# Fitting a nanobody to the PilZ domain of aq_1583

How can a binder cover greasy side chains without stranding the charged groups beside them away from water? This is the problem on the PilZ domain of aq_1583, an uncharacterized protein from Aquifex aeolicus, where a helix and a nearby strand mix hydrophobic and charged residues.

Target sequence: RRRTVRVEPDPANPVVVELKVDSYSIKTKAKDISETGVGVILEKDKPESAEVIDIIQKNPNSWFDLYVHLPKHGTAHAKGRVRNLSIEEEGIYIRIGFEAEYSKEDREKVRRYVFE

Starting nanobody: QVQLVESGGGLVQPGGSLRLSCAASGFTISDYYMTWVRQAPGKGPEWIAVIFSDLGILRTDSTKGRFTISRDNAKNTLYLQMTSLKPEDTALYYCAKSKKFRGPFDYRGPGTQVTVSS

A model of the two together, with the target as the first chain:
């Protein structure tokens, strides 16, 4: 099968994502996650959100460090690159694609979370 | 000299479509945030969509799914594709440039009128 499965974490058991963008370290909850990427929300009204969006837009090909804290499955580390942005009711949605070469151990943590 | 000239507005029936253009001169549009803004009579300005890179198109909730911002860098032209138009979309539509996301506009065009009426 070639279709990527996306799941939306249970709010009671959130997936926490740490996004490292230049000097900013943003801790937020995943709106959705798949084997190949994660979607996160930045708050519309926070100044750091605007600064992070500005950096992303001006560096569209840059890879950023992600730490994805998966309930019951540990923390996965990967480089991520932003694929698109959109305004959502909750804030600014950012879809981030994982690098293909992140570790097998970390990929397995994400896979188990998504399918289990 | 910086210039932004909008076109493509007009009178259209509800449910119709329009494509607005914003021809830019005096600067390269891909170097700036380019924004579509609308202003209906008696209301403050409402930003519609903004584009800087190919990563994303930031749209307001009121037009979500109906309006699409795009650009043609070779023609130095910004576009707004509008579909499923409603009477509440009636407004003056203009484009603007800025250096930072949600920063002040450096320049705005005179706009093109869109009127959605039976």
């Amino acid at each position: 099968r070639r279709r990527t499965v996306r799941v939306e974490p249970d709010p009671a058991n959130p997936v926490v994502v740490e996004l490292k963008v230049d000097s900013y370290s943003i801790k937020t909850k995943a709106k959705d996650i798949s084997e190949t990427g994660v979607g996160v929300i930045l708050e519309k009204d926070k100044p750091e959100s605007a600064e992070v969006i500005d950096i992303i837009q001006k560096n569209p090909n840059s890879w950023f460090d992600l730490y994805v804290h998966l309930p019951k499955h540990g923390t996965a580390h990967a480089k991520g690159r932003v694929r698109n942005l959109s305004i959502e009711e909750e804030g600014i949605y950012i879809r981030i694609g994982f690098e293909a070469e992140y570790s097998k151990e970390d990929r397995e943590k994400v896979r188990r979370y998504v399918f289990e | 000299q910086v210039q932004l000239v909008e076109s493509g507005g007009g009178l259209v029936q509800p449910g119709g479509s329009l494509r607005l253009s914003c021809a830019a001169s005096g600067f390269t549009i891909s170097d700036y945030y380019m924004t579509w803004v609308r202003q209906a009579p008696g209301k403050g300005p409402e930003w519609i969509a903004v584009i800087f890179s190919d990563l994303g198109i930031l749209r307001t909730d009121s037009t979500k799914g109906r309006f699409t911002i795009s650009r043609d860098n070779a023609k130095n032209t910004l576009y707004l594709q509008m579909t499923s138009l409603k009477p509440e979309d009636t407004a003056l539509y203009y484009c603007a440039k800025s250096k930072k996301f949600r920063g002040p506009f450096d320049y705005r065009g005179p706009g093109t009128q869109v009127t959605v009426s039976s």

Every structure and outcome here is predicted, with no input from binding measurements. Numbering runs sequentially along each chain, without an antibody scheme. Each mutant is compared with the template, the best design so far.

## 1. K100->R/F101->L

Q: In the binder's CDR3 loop, K100 forms a salt bridge with target E51. F101 lies against target A50, I53, D54 and I92, and its backbone hydrogen-bonds to that aspartate. What does K100->R/F101->L do?

A: The mutant ranks lower and has no reliable pose. Both swaps preserve chemical class, so shape may matter, but neither is isolated here.

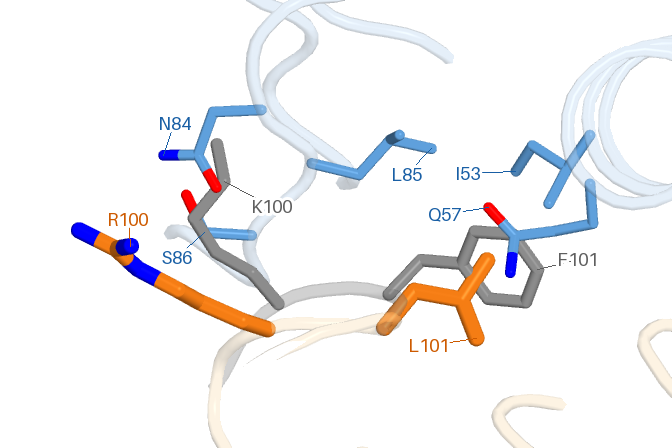
K100->R/F101->L near target I53, Q57 and L85, with the old binder overlaid on the new pose (old side chains gray, new orange, target residues blue). Each close-up shows one of several predicted models, with close polar atoms joined by dashes; the description keeps to bonds found in a majority of the models.

## 2. Y33->I/K99->E

Q: Binder Y33 hydrogen-bonds to target D54 and touches Q57 and K58, while binder K99 bonds through its backbone to target K58. How does Y33->I/K99->E fare?

A: The modelled interface deteriorates, and placement becomes uncertain. Losing the hydroxyl or adding negative charge near the helix's acids could be responsible.

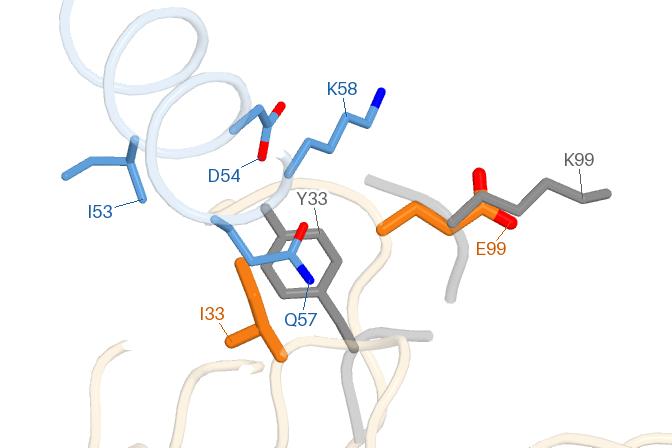
Y33->I/K99->E with target I53, D54, Q57 and K58.

## 3. L58->E/K100->R

Q: In CDR2, binder L58 covers target strand residues L85, S86 and I87, and binder K100 pairs with target E51. What follows from L58->E/K100->R?

A: It ranks lower, without a dependable pose. This template may miss the leucine's packing when nothing compensates.

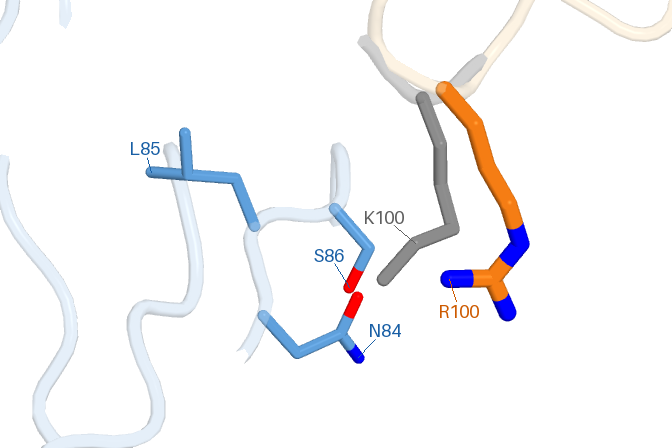
K100->R near target N84, L85 and S86, with the old binder overlaid on the new pose.

## 4. L55->I/L58->E/K100->R/R102->L

Q: Binder L55 nestles among target I56, P60, V82 and L85, while binder R102 has no steady partner. What if L55->I/R102->L joins the previous pair of swaps?

A: The ranking is about level with the template, which stays. The pose shifts: binder I55 grazes target Q57 and P60, E58 bonds backbone to backbone with target I87, R100 pairs with target E51, and L102 meets target K44 and I92. These gains may offset packing lost by binder Y33, W47 and position 55.

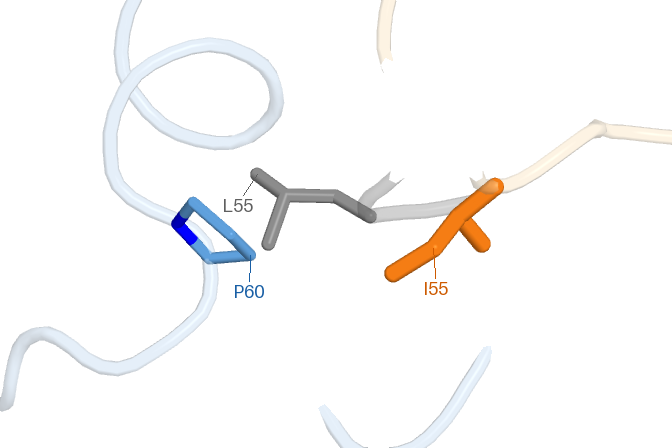
L55->I beside target P60, with the old binder overlaid on the new pose.

## 5. R59->I

Q: Binder R59 lightly brushes target I87. What happens with R59->I?

A: The modelled interface deteriorates, leaving no trustworthy pose. So slight an original contact does not explain the loss.

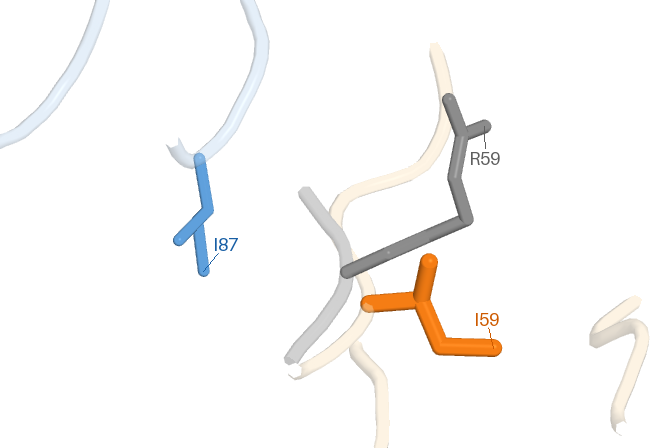
R59->I beside target I87.

## 6. L55->I

Q: Binder L55 contacts target I56, P60, V82 and L85. What does L55->I do alone?

A: The ranking hardly moves, and the swap is not kept. I55 retains target P60 and V82. Binder G56 gains a backbone hydrogen bond to target Q57 as F101 loses its bond to target D54, possibly an even trade.

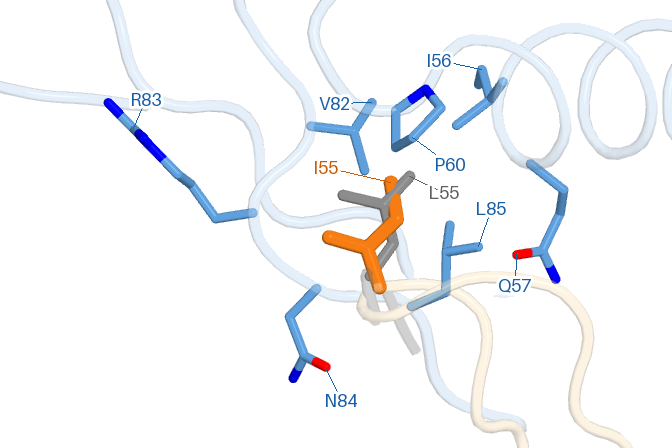
L55->I among target I56, Q57, P60, V82 and L85.

## 7. F52->T/L58->W/K99->D/K100->R

Q: Binder F52 rests on target Q57 and K58, and L58 on the strand. Binder K99 and K100 engage target K58 and E51. Where does F52->T/L58->W/K99->D/K100->R rank?

A: Lower, with no settled pose. Removing one ring, adding a bulkier one and reversing a charge could each contribute.

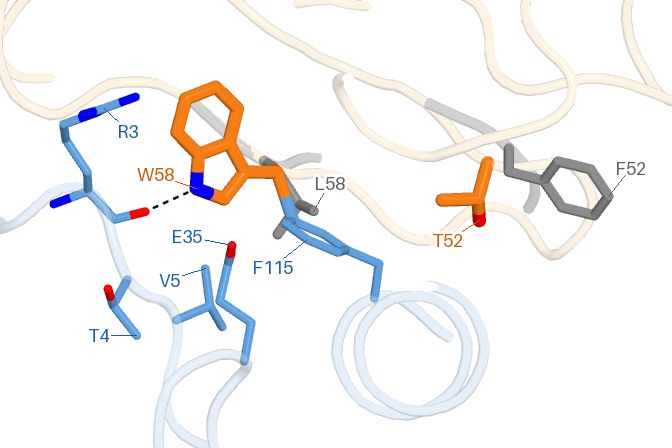
F52->T/L58->W near target R3, E35 and F115, with the old binder overlaid on the new pose.

## 8. L55->Y/L58->M/R59->Y/K100->Q

Q: Binder L55, L58 and R59 line the target strand from V82 to I87, and K100 pairs with target E51. What comes of L55->Y/L58->M/R59->Y/K100->Q?

A: This mutant ranks lower and cannot be placed reliably. Glutamine cannot form a salt bridge, and the tyrosines may crowd the strand.

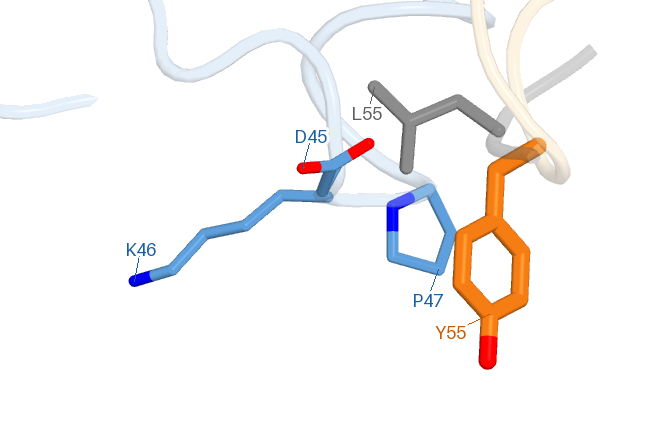
L55->Y near target D45, K46 and P47, with the old binder overlaid on the new pose.

## 9. K100->R

Q: Binder K100 offers its charge to target E51. How does K100->R fare by itself?

A: Its rank is essentially unchanged, so the template stays. R100 bridges to both target E51 and D54, and binder R102 hydrogen-bonds to the backbone of target K44. Extra polar contacts may add little where water competes for them.

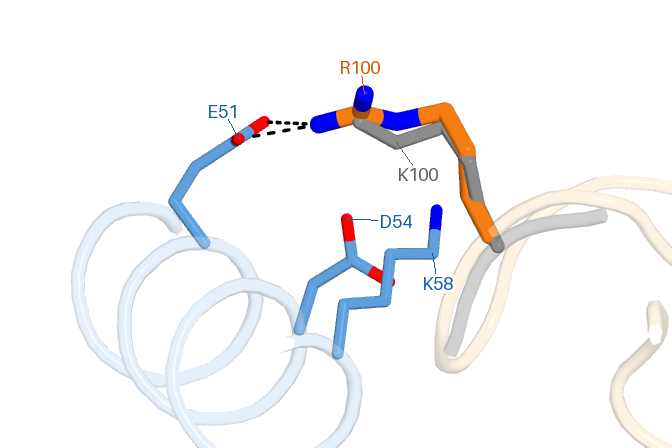
K100->R with target E51, D54 and K58.

## 10. F52->Q/L55->W/L58->Y/K100->H

Q: Binder F52 and K100 contact the target helix, while L55 and L58 share target L85. What is the effect of F52->Q/L55->W/L58->Y/K100->H?

A: The modelled interface deteriorates, and the pose is doubtful. Large rings may fit the leucine sites poorly, and histidine is mostly uncharged, but these causes cannot be separated.

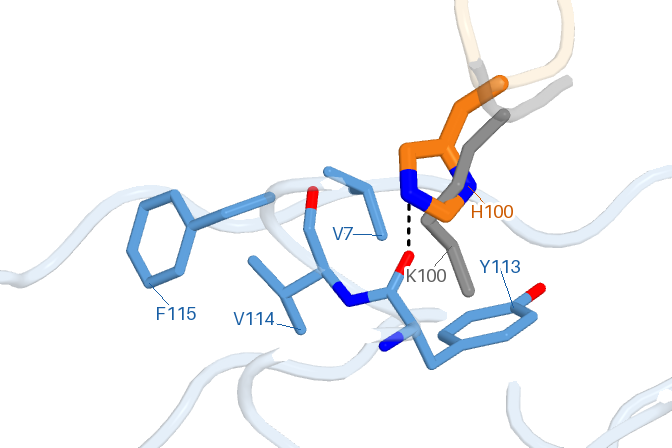
K100->H near target V7, Y113 and F115, with the old binder overlaid on the new pose.

## 11. L58->P/R59->W

Q: Binder L58 lies along target L85 to I87, and R59 skims target I87. What about L58->P/R59->W?

A: It probably ranks lower, and no clear pose emerges. Proline lacks a backbone NH and may sit badly beside a strand, though replacing R59 could also matter.

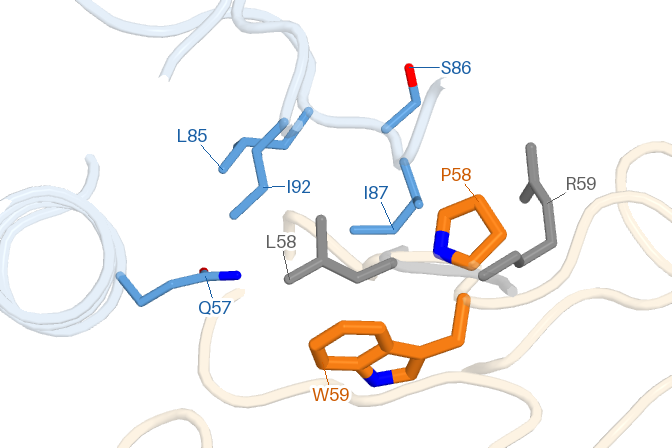
L58->P/R59->W with target L85, S86, I87 and I92.

## 12. D54->G/L55->I/K100->R/R102->F

Q: Binder D54 and R102 lack steady contacts, L55 occupies the patch around target V82, and K100 pairs with target E51. What does D54->G/L55->I/K100->R/R102->F yield?

A: The modelled interface improves, and this mutant becomes the template. F102 lies against target K44, A50, I53 and I92, R100 bridges to target E51 and D54, and binder L58 gains a backbone pairing with target I87. G54 has no steady partner, and I55 only grazes target Q57. Burying the new ring plausibly helps, as might removing an acid, but no single swap can take the credit.

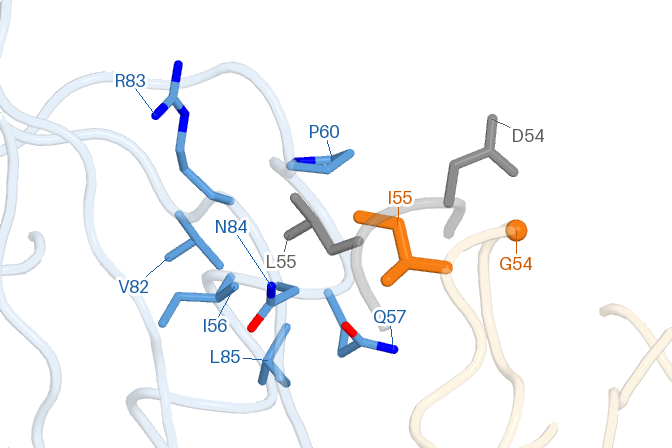
D54->G/L55->I near target Q57, P60, V82 and L85.

## 13. L58->E

Q: Binder L58 now hydrogen-bonds backbone to backbone with target I87. What does L58->E do here?

A: The mutant ranks higher and is carried forward. E58 keeps that bond, while binder D61 gains contact with target E88 and a hydrogen bond to the backbone of E89. A backbone-mediated contact may tolerate glutamate better than the packing disturbed in mutant 3, although E58's own contacts do not explain the gain.

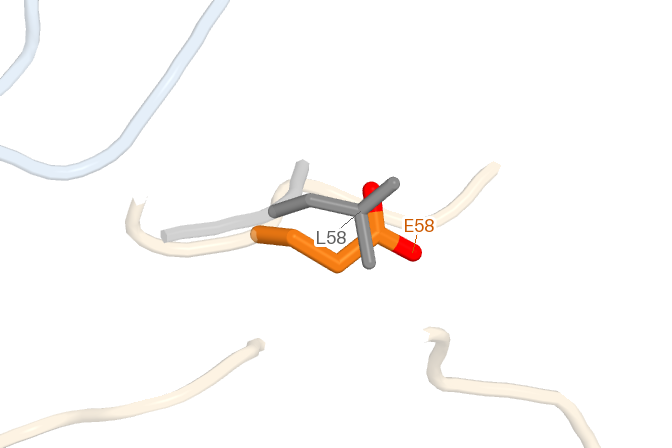
L58->E, with no target residue near enough to draw.

## 14. G56->N/F101->L

Q: Binder G56 has no steady partner, and F101 sits against target I53 and I92. How does G56->N/F101->L compare?

A: It ranks far higher, and both swaps are kept. L101 holds the same two isoleucines, and N56 just brushes target L85. Target Q57 gains packing from binder F52 and hydrogen bonds from the G54 backbone. Either swap might let CDR2 settle better. Mutant 1 also carried F101->L, which suggests that its surroundings matter.

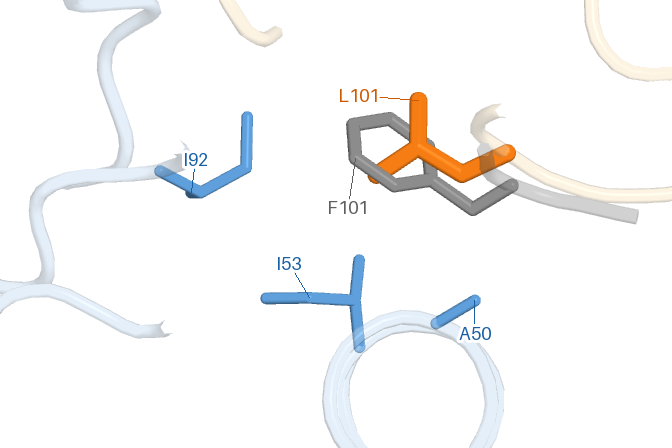
F101->L with target A50, I53 and I92.

## What this target wants

The best design is mutant 14, which ranks far higher than the start and carries D54->G/L55->I/G56->N/L58->E/K100->R/F101->L/R102->F.

Final sequence: QVQLVESGGGLVQPGGSLRLSCAASGFTISDYYMTWVRQAPGKGPEWIAVIFSGINIERTDSTKGRFTISRDNAKNTLYLQMTSLKPEDTALYYCAKSKRLFGPFDYRGPGTQVTVSS

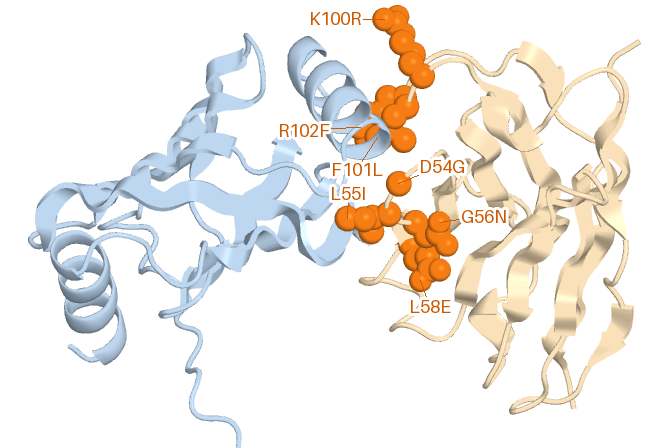
The final complex, with the target pale blue, the binder pale orange and side chains that differ from the start as orange spheres.

The predictions favor hydrophobic side chains at binder positions 101 and 102, covering target I53, I92 and K44. Along the helix they favor aromatics, with binder Y33 hydrogen-bonding to target D54 and F52 resting on target Q57 and K58. The CDR2 turn, with glycine at 54, also hydrogen-bonds to target Q57.

Along the strand, the favored design sets aliphatic I55 and I57 against the stretch from target V82 to I87. The backbones of binder E58 and T60 pair with target I87, and R59 forms a salt bridge with target E89.

The predictions discourage replacing binder R59. Less certainly, since these swaps come only in groups, they disfavor large rings at 55 or 58, acids at 99, and losing the aromatics at 33 or 52. An extra salt bridge from position 100 brings no predicted gain by itself.